# Mutations in a minibinder against ribosomal protein bL9

Target, large ribosomal subunit protein bL9 from Chlorobium phaeobacteroides: MKVILRKDVAALGDAGEVVAVKNGYANNYLIPQGMAIRATEGTLKALETERKQQVKKVEMLRKTARELAAKIEQMTLKVFAKAGESGKLFGTVTSGDIADALKAQGIEIDRRKITLEAPVKTLGKYEADAKVFSDVAVKISFEVEAEGSEA

Starting binder, 70 residues: SEEEKAAERKQFKLYMQLMYDVMMKSPGLSEELKKEFAKEYEEIKKLYEKDPEGGEEAFDKMVEKYKKLQ

Backbone model:
Amino acid sequence: MKVILRKDVAALGDAGEVVAVKNGYANNYLIPQGMAIRATEGTLKALETERKQQVKKVEMLRKTARELAAKIEQMTLKVFAKAGESGKLFGTVTSGDIADALKAQGIEIDRRKITLEAPVKTLGKYEADAKVFSDVAVKISFEVEAEGSEA
Amino acid sequence: SEEEKAAERKQFKLYMQLMYDVMMKSPGLSEELKKEFAKEYEEIKKLYEKDPEGGEEAFDKMVEKYKKLQ
Repeated sequence: MKVILRKDVAALGDAGEVVAVKNGYANNYLIPQGMAIRATEGTLKALETERKQQVKKVEMLRKTARELAAKIEQMTLKVFAKAGESGKLFGTVTSGDIADALKAQGIEIDRRKITLEAPVKTLGKYEADAKVFSDVAVKISFEVEAEGSEA
Repeated sequence: SEEEKAAERKQFKLYMQLMYDVMMKSPGLSEELKKEFAKEYEEIKKLYEKDPEGGEEAFDKMVEKYKKLQ
């Protein structure tokens, strides 16, 4: 009997895979437990159609992400922070601060998709990594300036 | 092939163990029925080692019998 896995099952396969199993295993355990559904011609065709639609959707999102990444690469973002006379920050610059600065430029990226390699402790120029989409990443060039700067 | 048969036997043994655990936790079976199921299960495991096809049929029939008693 062929079944479509609803979740990852050890020694059997990953969610969305079609696997062949003994009828009792499917009917008495996998299906009642919500771990699989019976693979019929109708369910396999529906799965294929859904996958094709998902592929098209993903490609559109990827194209949009590449356009956004190109826009980000061409800019140097300004981030303002409180600093002492030596240029040492009283706190740090977070991914949230970078996301807020990007939003001020009309660019919305989830702060959880922005990563800093190291803590930002002084004024100066830095880079952050942003994952705009699953396979689309970009470097954000930003400059930390003292709060109240007129420049 | 020998590899395919070994993989199928491993899969069926895992299914038997998982199903045993499900039946022993069932609120629909009395403790007396669970004891009878466990005894029959041990005999079917021995049958499976000697006659895998006969053991598979016996196991699925046992599961059907006790599901009706829930």

The site on the target combined a helical stretch (Gly24, Tyr25, Asn28, Tyr29, Gln33), a strand (Val19 to Val21) and loop residues (Ala11, Leu12, Lys22). The starting binder met it mainly through helix 1, with support from helix 3. All structures and binding effects described here were computed, not measured. Each design was made from the best so far, the incumbent, and compared with it.

## Phenylalanine 12 to aspartate, glutamine 17 to lysine

Predicted affinity was higher, and this design became the incumbent. The binder's Phe12 had rested against target Lys22; Asp12 kept that contact and added a salt bridge. Position 17 made no lasting contact, so charge pairing was the likelier cause, although the mutations were not separated.

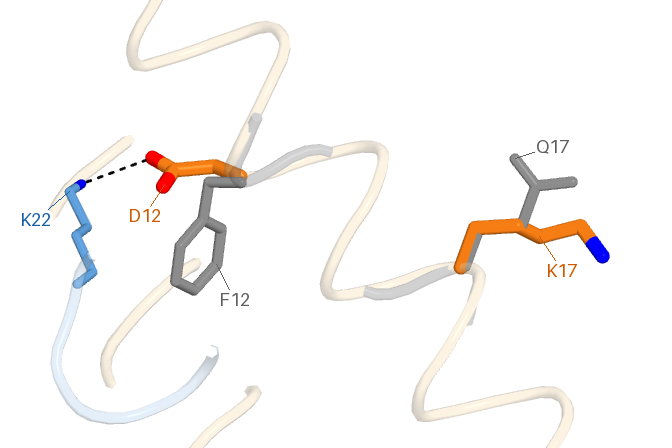
Phenylalanine 12 to aspartate and glutamine 17 to lysine with target Lys22, showing old side chains in gray, new ones in orange and target residues in blue. Throughout, dashed lines are the polar contacts of just the one model drawn; the text counts only contacts that most of the models share.

## Lysine 35 to alanine

Predicted affinity was essentially unchanged, and the incumbent stayed. Neither side chain at this position in binder helix 2 engaged the target.

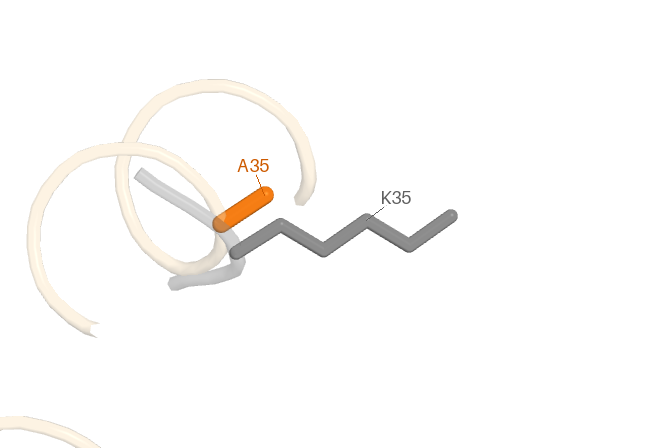
Lysine 35 to alanine, with no target residue close enough to draw.

## Tyrosine 20 to histidine, glutamate 31 to lysine

The pair left predicted affinity about the same and was dropped. Neither position held a steady contact. Elsewhere, binder Met19 gained packing against target Tyr29, while binder Lys67 lost a hydrogen bond to target Asn28.

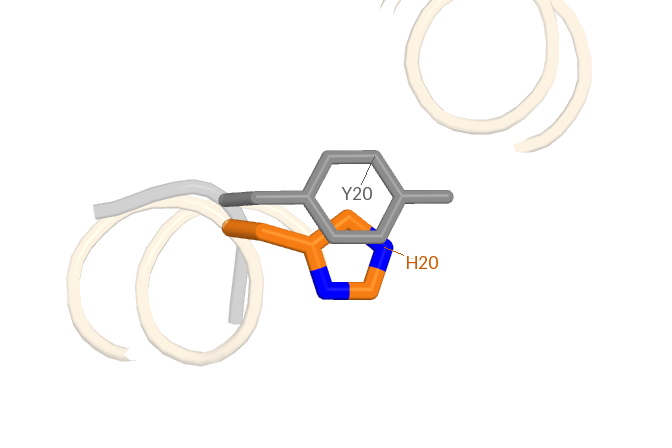
Tyrosine 20 to histidine, with no target residue within drawing range.

## Leucine 18 to aspartate, methionine 19 to alanine, valine 22 to leucine, glutamate 36 to glycine

This design had lower predicted affinity. Binder Asp18 stayed against target Tyr29 and added a hydrogen bond to Tyr25, while Leu22 met target Gln33 in place of Tyr29. However, binder positions 15 and 19 both stopped packing against target Asn28, and Tyr15 lost its hydrogen bond to the target's Gly24 backbone. Shortening Met19 may have undermined this patch, and Gly36, though out of contact, could have loosened binder helix 2.

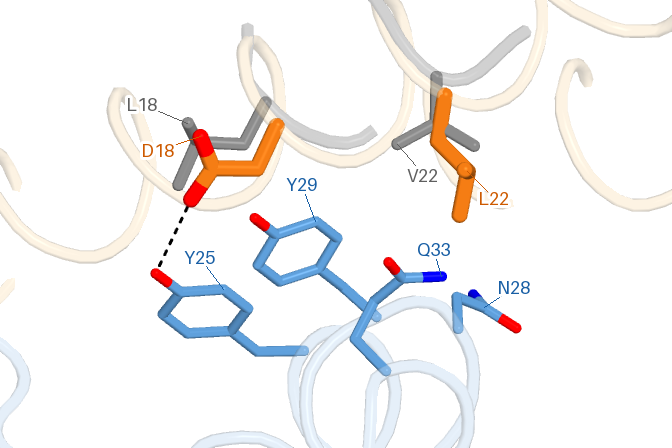
Leucine 18 to aspartate and valine 22 to leucine, with target Tyr25, Asn28, Tyr29 and Gln33.

## Aspartate 12 to tryptophan, lysine 17 to glutamine, tyrosine 20 to histidine, valine 22 to histidine

Predicted affinity came out lower. Binder Trp12 lay against target Lys22 and Gly24 but could not form the salt bridge. His22 kept valine's contact with target Tyr29, and positions 17 and 20 remained unengaged. Losing the charge pair, along with packing around target Asn28, plausibly outweighed the contacts that binder Gln11 gained.

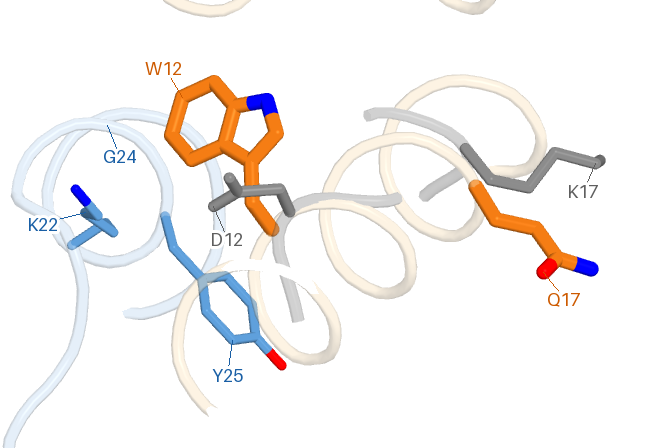
Aspartate 12 to tryptophan and lysine 17 to glutamine, with target Lys22, Gly24 and Tyr25.

## Leucine 18 to isoleucine

This single mutation gave far lower predicted affinity. Binder Leu18 had packed against target Tyr29, whereas the mutant could not be placed reliably. Isoleucine branches next to the backbone and may have fitted this helical position poorly, but the contacts did not explain so large a loss.

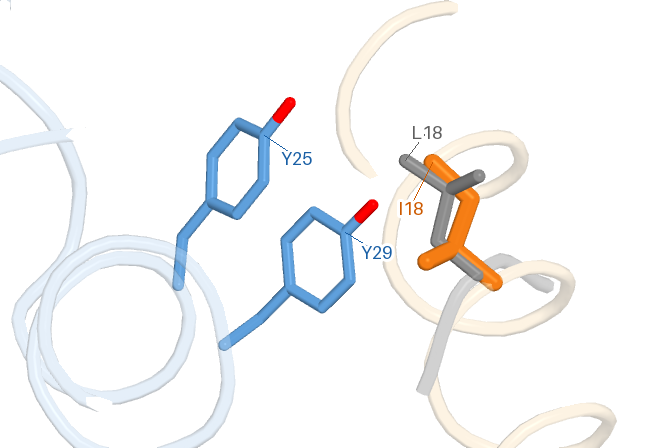
Leucine 18 to isoleucine, with target Tyr25 and Tyr29.

## Leucine 14 to glutamine, leucine 18 to aspartate, valine 22 to leucine, aspartate 60 to asparagine

Predicted affinity was slightly higher, and all four mutations passed into the new incumbent. Binder Asp18 hydrogen-bonded to target Tyr25 while still touching Tyr29, and the longer Leu22 spanned target Tyr29 and Gln33. Binder Gln14 and Asn60 only grazed the surface, while Gln11 gained contacts with target Leu12, Ala20 and Val21.

Asp18 and Leu22 had also appeared in the rejected design carrying Ala19 and Gly36. The accompanying mutations therefore seemed to decide the outcome, though none was isolated.

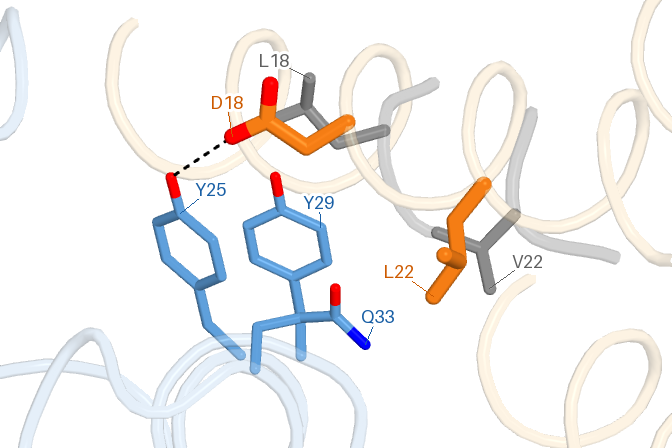
Leucine 18 to aspartate and valine 22 to leucine, with target Tyr25, Tyr29 and Gln33.

## Aspartate 12 to phenylalanine, glutamine 14 to leucine, aspartate 18 to glutamate, glutamate 31 to proline

Together these lowered predicted affinity. In the binder, Glu18 preserved aspartate's contacts, Leu14 remained marginal and Pro31 stayed off the interface. Phe12 gave up the salt bridge and merely brushed target Lys22, while binder Gln11 lost its hydrogen bonds to the target backbone. Those polar losses offered the simplest explanation.

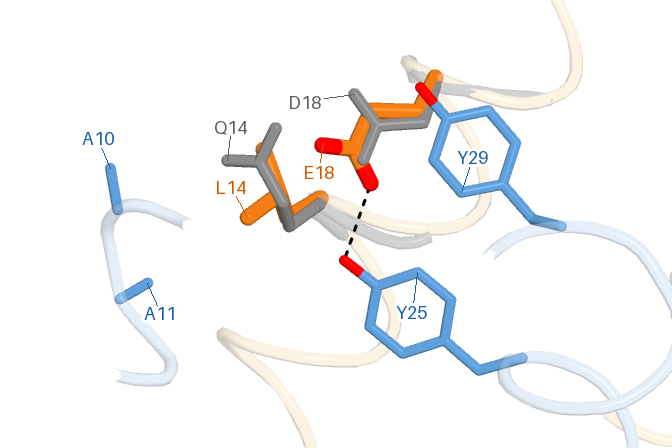
Aspartate 18 to glutamate and glutamine 14 to leucine, with target Ala10, Ala11, Tyr25 and Tyr29.

## Glutamate 8 to histidine, glutamine 11 to tryptophan, aspartate 12 to glutamine, asparagine 60 to threonine

Predicted affinity was far lower, and no dependable binding arrangement emerged. The mutations removed two acidic side chains beside target Lys22 and put a bulky ring where binder Gln11 had bonded to the target backbone. Either change could have mattered, but the uncertain structure could not settle the cause.

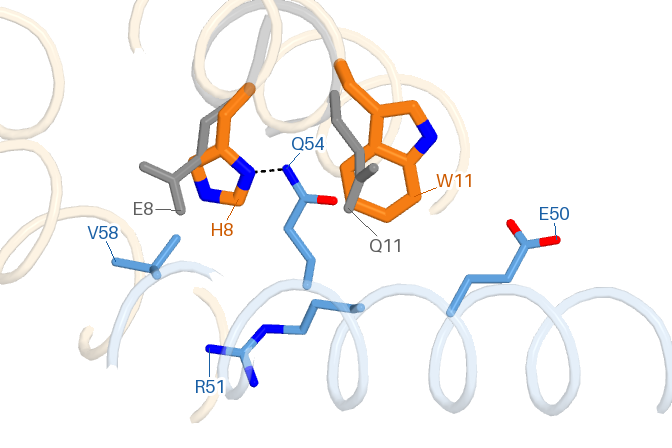
Glutamine 11 to tryptophan and glutamate 8 to histidine, with the old binder overlaid on the new pose near target Glu50, Arg51, Gln54 and Val58.

## Tyrosine 15 to histidine

The result was far lower predicted affinity. Binder Tyr15 had nestled against target Gly24, Tyr25 and Asn28, hydrogen-bonding to Asn28 and the Gly24 backbone. His15 retained only the Tyr25 contact, and the binder shifted. The smaller ring probably could not reach the same polar partners.

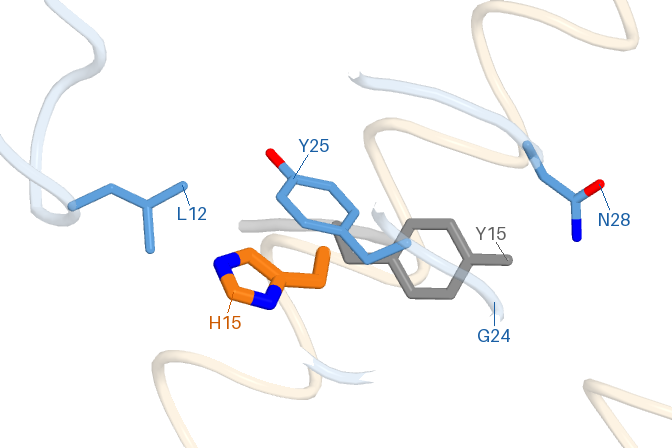
Tyrosine 15 to histidine, with target Leu12, Gly24, Tyr25 and Asn28.

## Glycine 28 to lysine, glutamate 64 to glutamine

Predicted affinity held about level, so the incumbent remained. Binder position 28, in a loop, stayed out of contact. Gln64 on helix 3 gained a hydrogen bond to target Asn28, perhaps worth little more than the bonds to water it replaced.

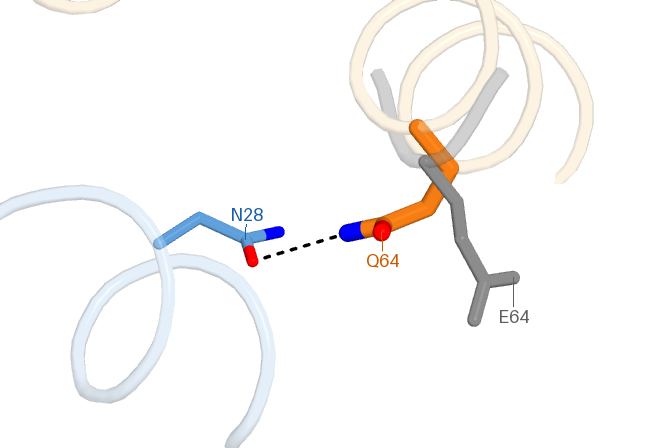
Glutamate 64 to glutamine, with target Asn28.

## Tyrosine 15 to alanine

Predicted affinity was lower. Binder Ala15 touched only target Tyr25, and tyrosine's hydrogen bonds were gone. Binder Met19 picked up contacts with target Gly24 and Tyr25, possibly filling some of the vacated space and making the loss milder than with histidine.

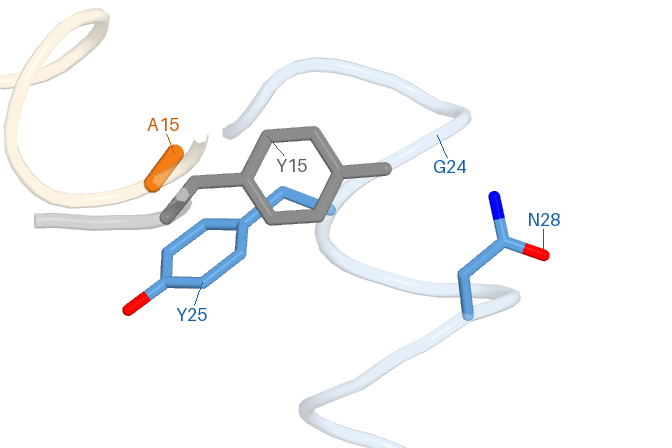
Tyrosine 15 to alanine, with target Gly24, Tyr25 and Asn28.

## Glutamine 11 to tyrosine

Slightly higher predicted affinity made this design the incumbent. Binder Tyr11 gave up glutamine's hydrogen bonds to the backbone of target Ala20 and Lys22, kept the packing against Leu12, Val21 and Tyr25, and also reached Val19. Covering more of this hydrophobic patch apparently just repaid the lost bonds. Binder Arg9 also came near target Lys22, a potentially repulsive pairing.

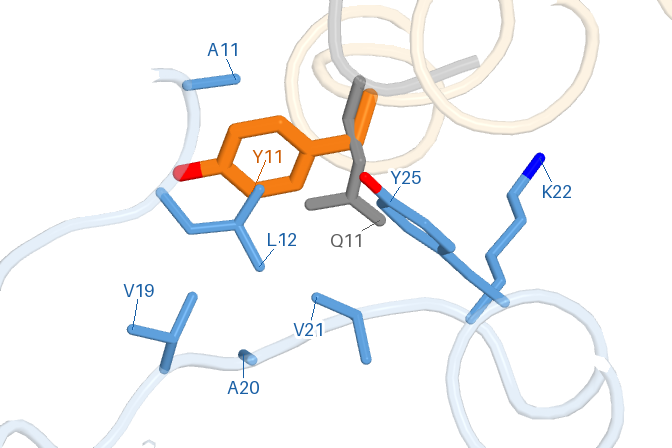
Glutamine 11 to tyrosine, with target residues including Leu12, Val19, Val21 and Tyr25.

## Tyrosine 11 to glutamine, aspartate 12 to tryptophan, aspartate 18 to leucine, lysine 45 to methionine

Predicted affinity was far lower, and the binder's placement became uncertain. The mutations removed the ring that reached target Val19 and the carboxylates that paired with target Lys22 and Tyr25; binder Lys45 had made no steady contact. Gln11, Trp12 and Leu18 had coexisted in an earlier design with a defined interface, so these losses may not have been the whole explanation.

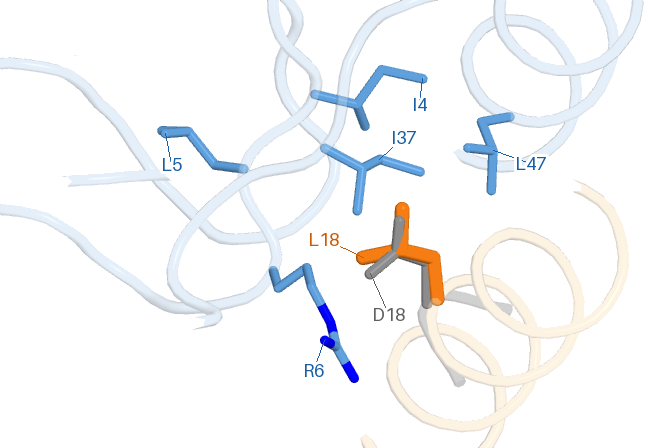
Aspartate 18 to leucine, with the old binder overlaid on the new pose near target Ile4, Leu5, Arg6, Ile37 and Leu47.

## Glutamate 8 to tryptophan, glutamine 14 to threonine, tyrosine 15 to isoleucine, leucine 22 to methionine

This combination had far lower predicted affinity and yielded no trustworthy complex. Removing binder Tyr15 was the leading suspect, given its single mutations. Disturbing Gln14 against target Ala11, Leu22 against target Tyr29 and Gln33, or the peripheral Glu8 could also have contributed.

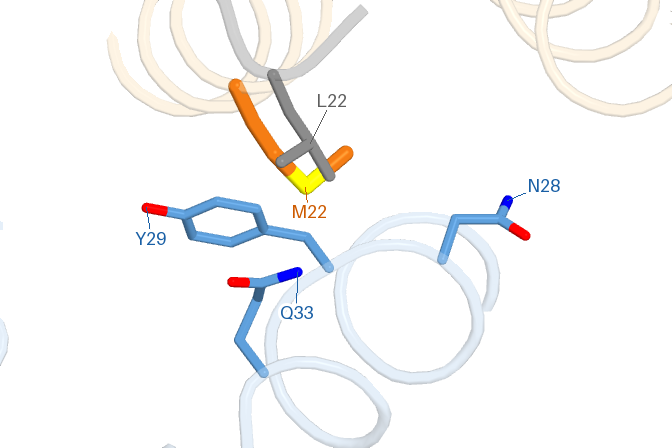
Leucine 22 to methionine, with target Asn28, Tyr29 and Gln33.

## The final design and what the target favored

The best design was the one that introduced Tyr11: SEEEKAAERKYDKQYMKDMYDLMMKSPGLSEELKKEFAKEYEEIKKLYEKDPEGGEEAFNKMVEKYKKLQ

It also carried Asp12, Gln14, Lys17, Asp18, Leu22 and Asn60. Its predicted affinity was far higher than the starting binder's, and its interface was modelled with moderate confidence.

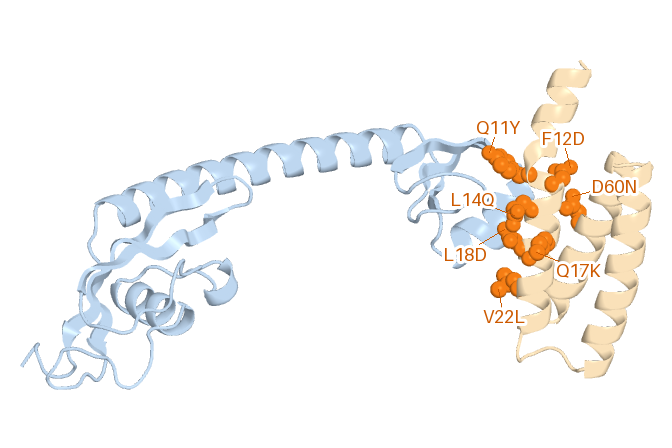
The final complex, with the target pale blue, the binder pale orange and side chains that differ from the start as orange spheres.

The predictions favored an interface carried by binder helix 1. The firmest evidence was for Tyr15, whose ring and hydroxyl suited the target surface around Gly24, Tyr25 and Asn28. Tyr11 added a slight gain over the target's hydrophobic Leu12, Val19 and Val21.

Combined mutations suggested an acidic residue at binder position 12 for target Lys22, aspartate at 18 for Tyr25 and Tyr29, methionine at 19 for Asn28, and leucine at 22 for Tyr29 and Gln33. From binder helix 3, Glu56 paired with target Lys22 and Lys67 bonded to target Asn28, although neither was varied.

The predictions argued against replacing Tyr15, putting isoleucine at 18 and, less directly, removing the charge at 12 or shortening Met19. Designs that changed only positions away from the interface brought no predicted gain.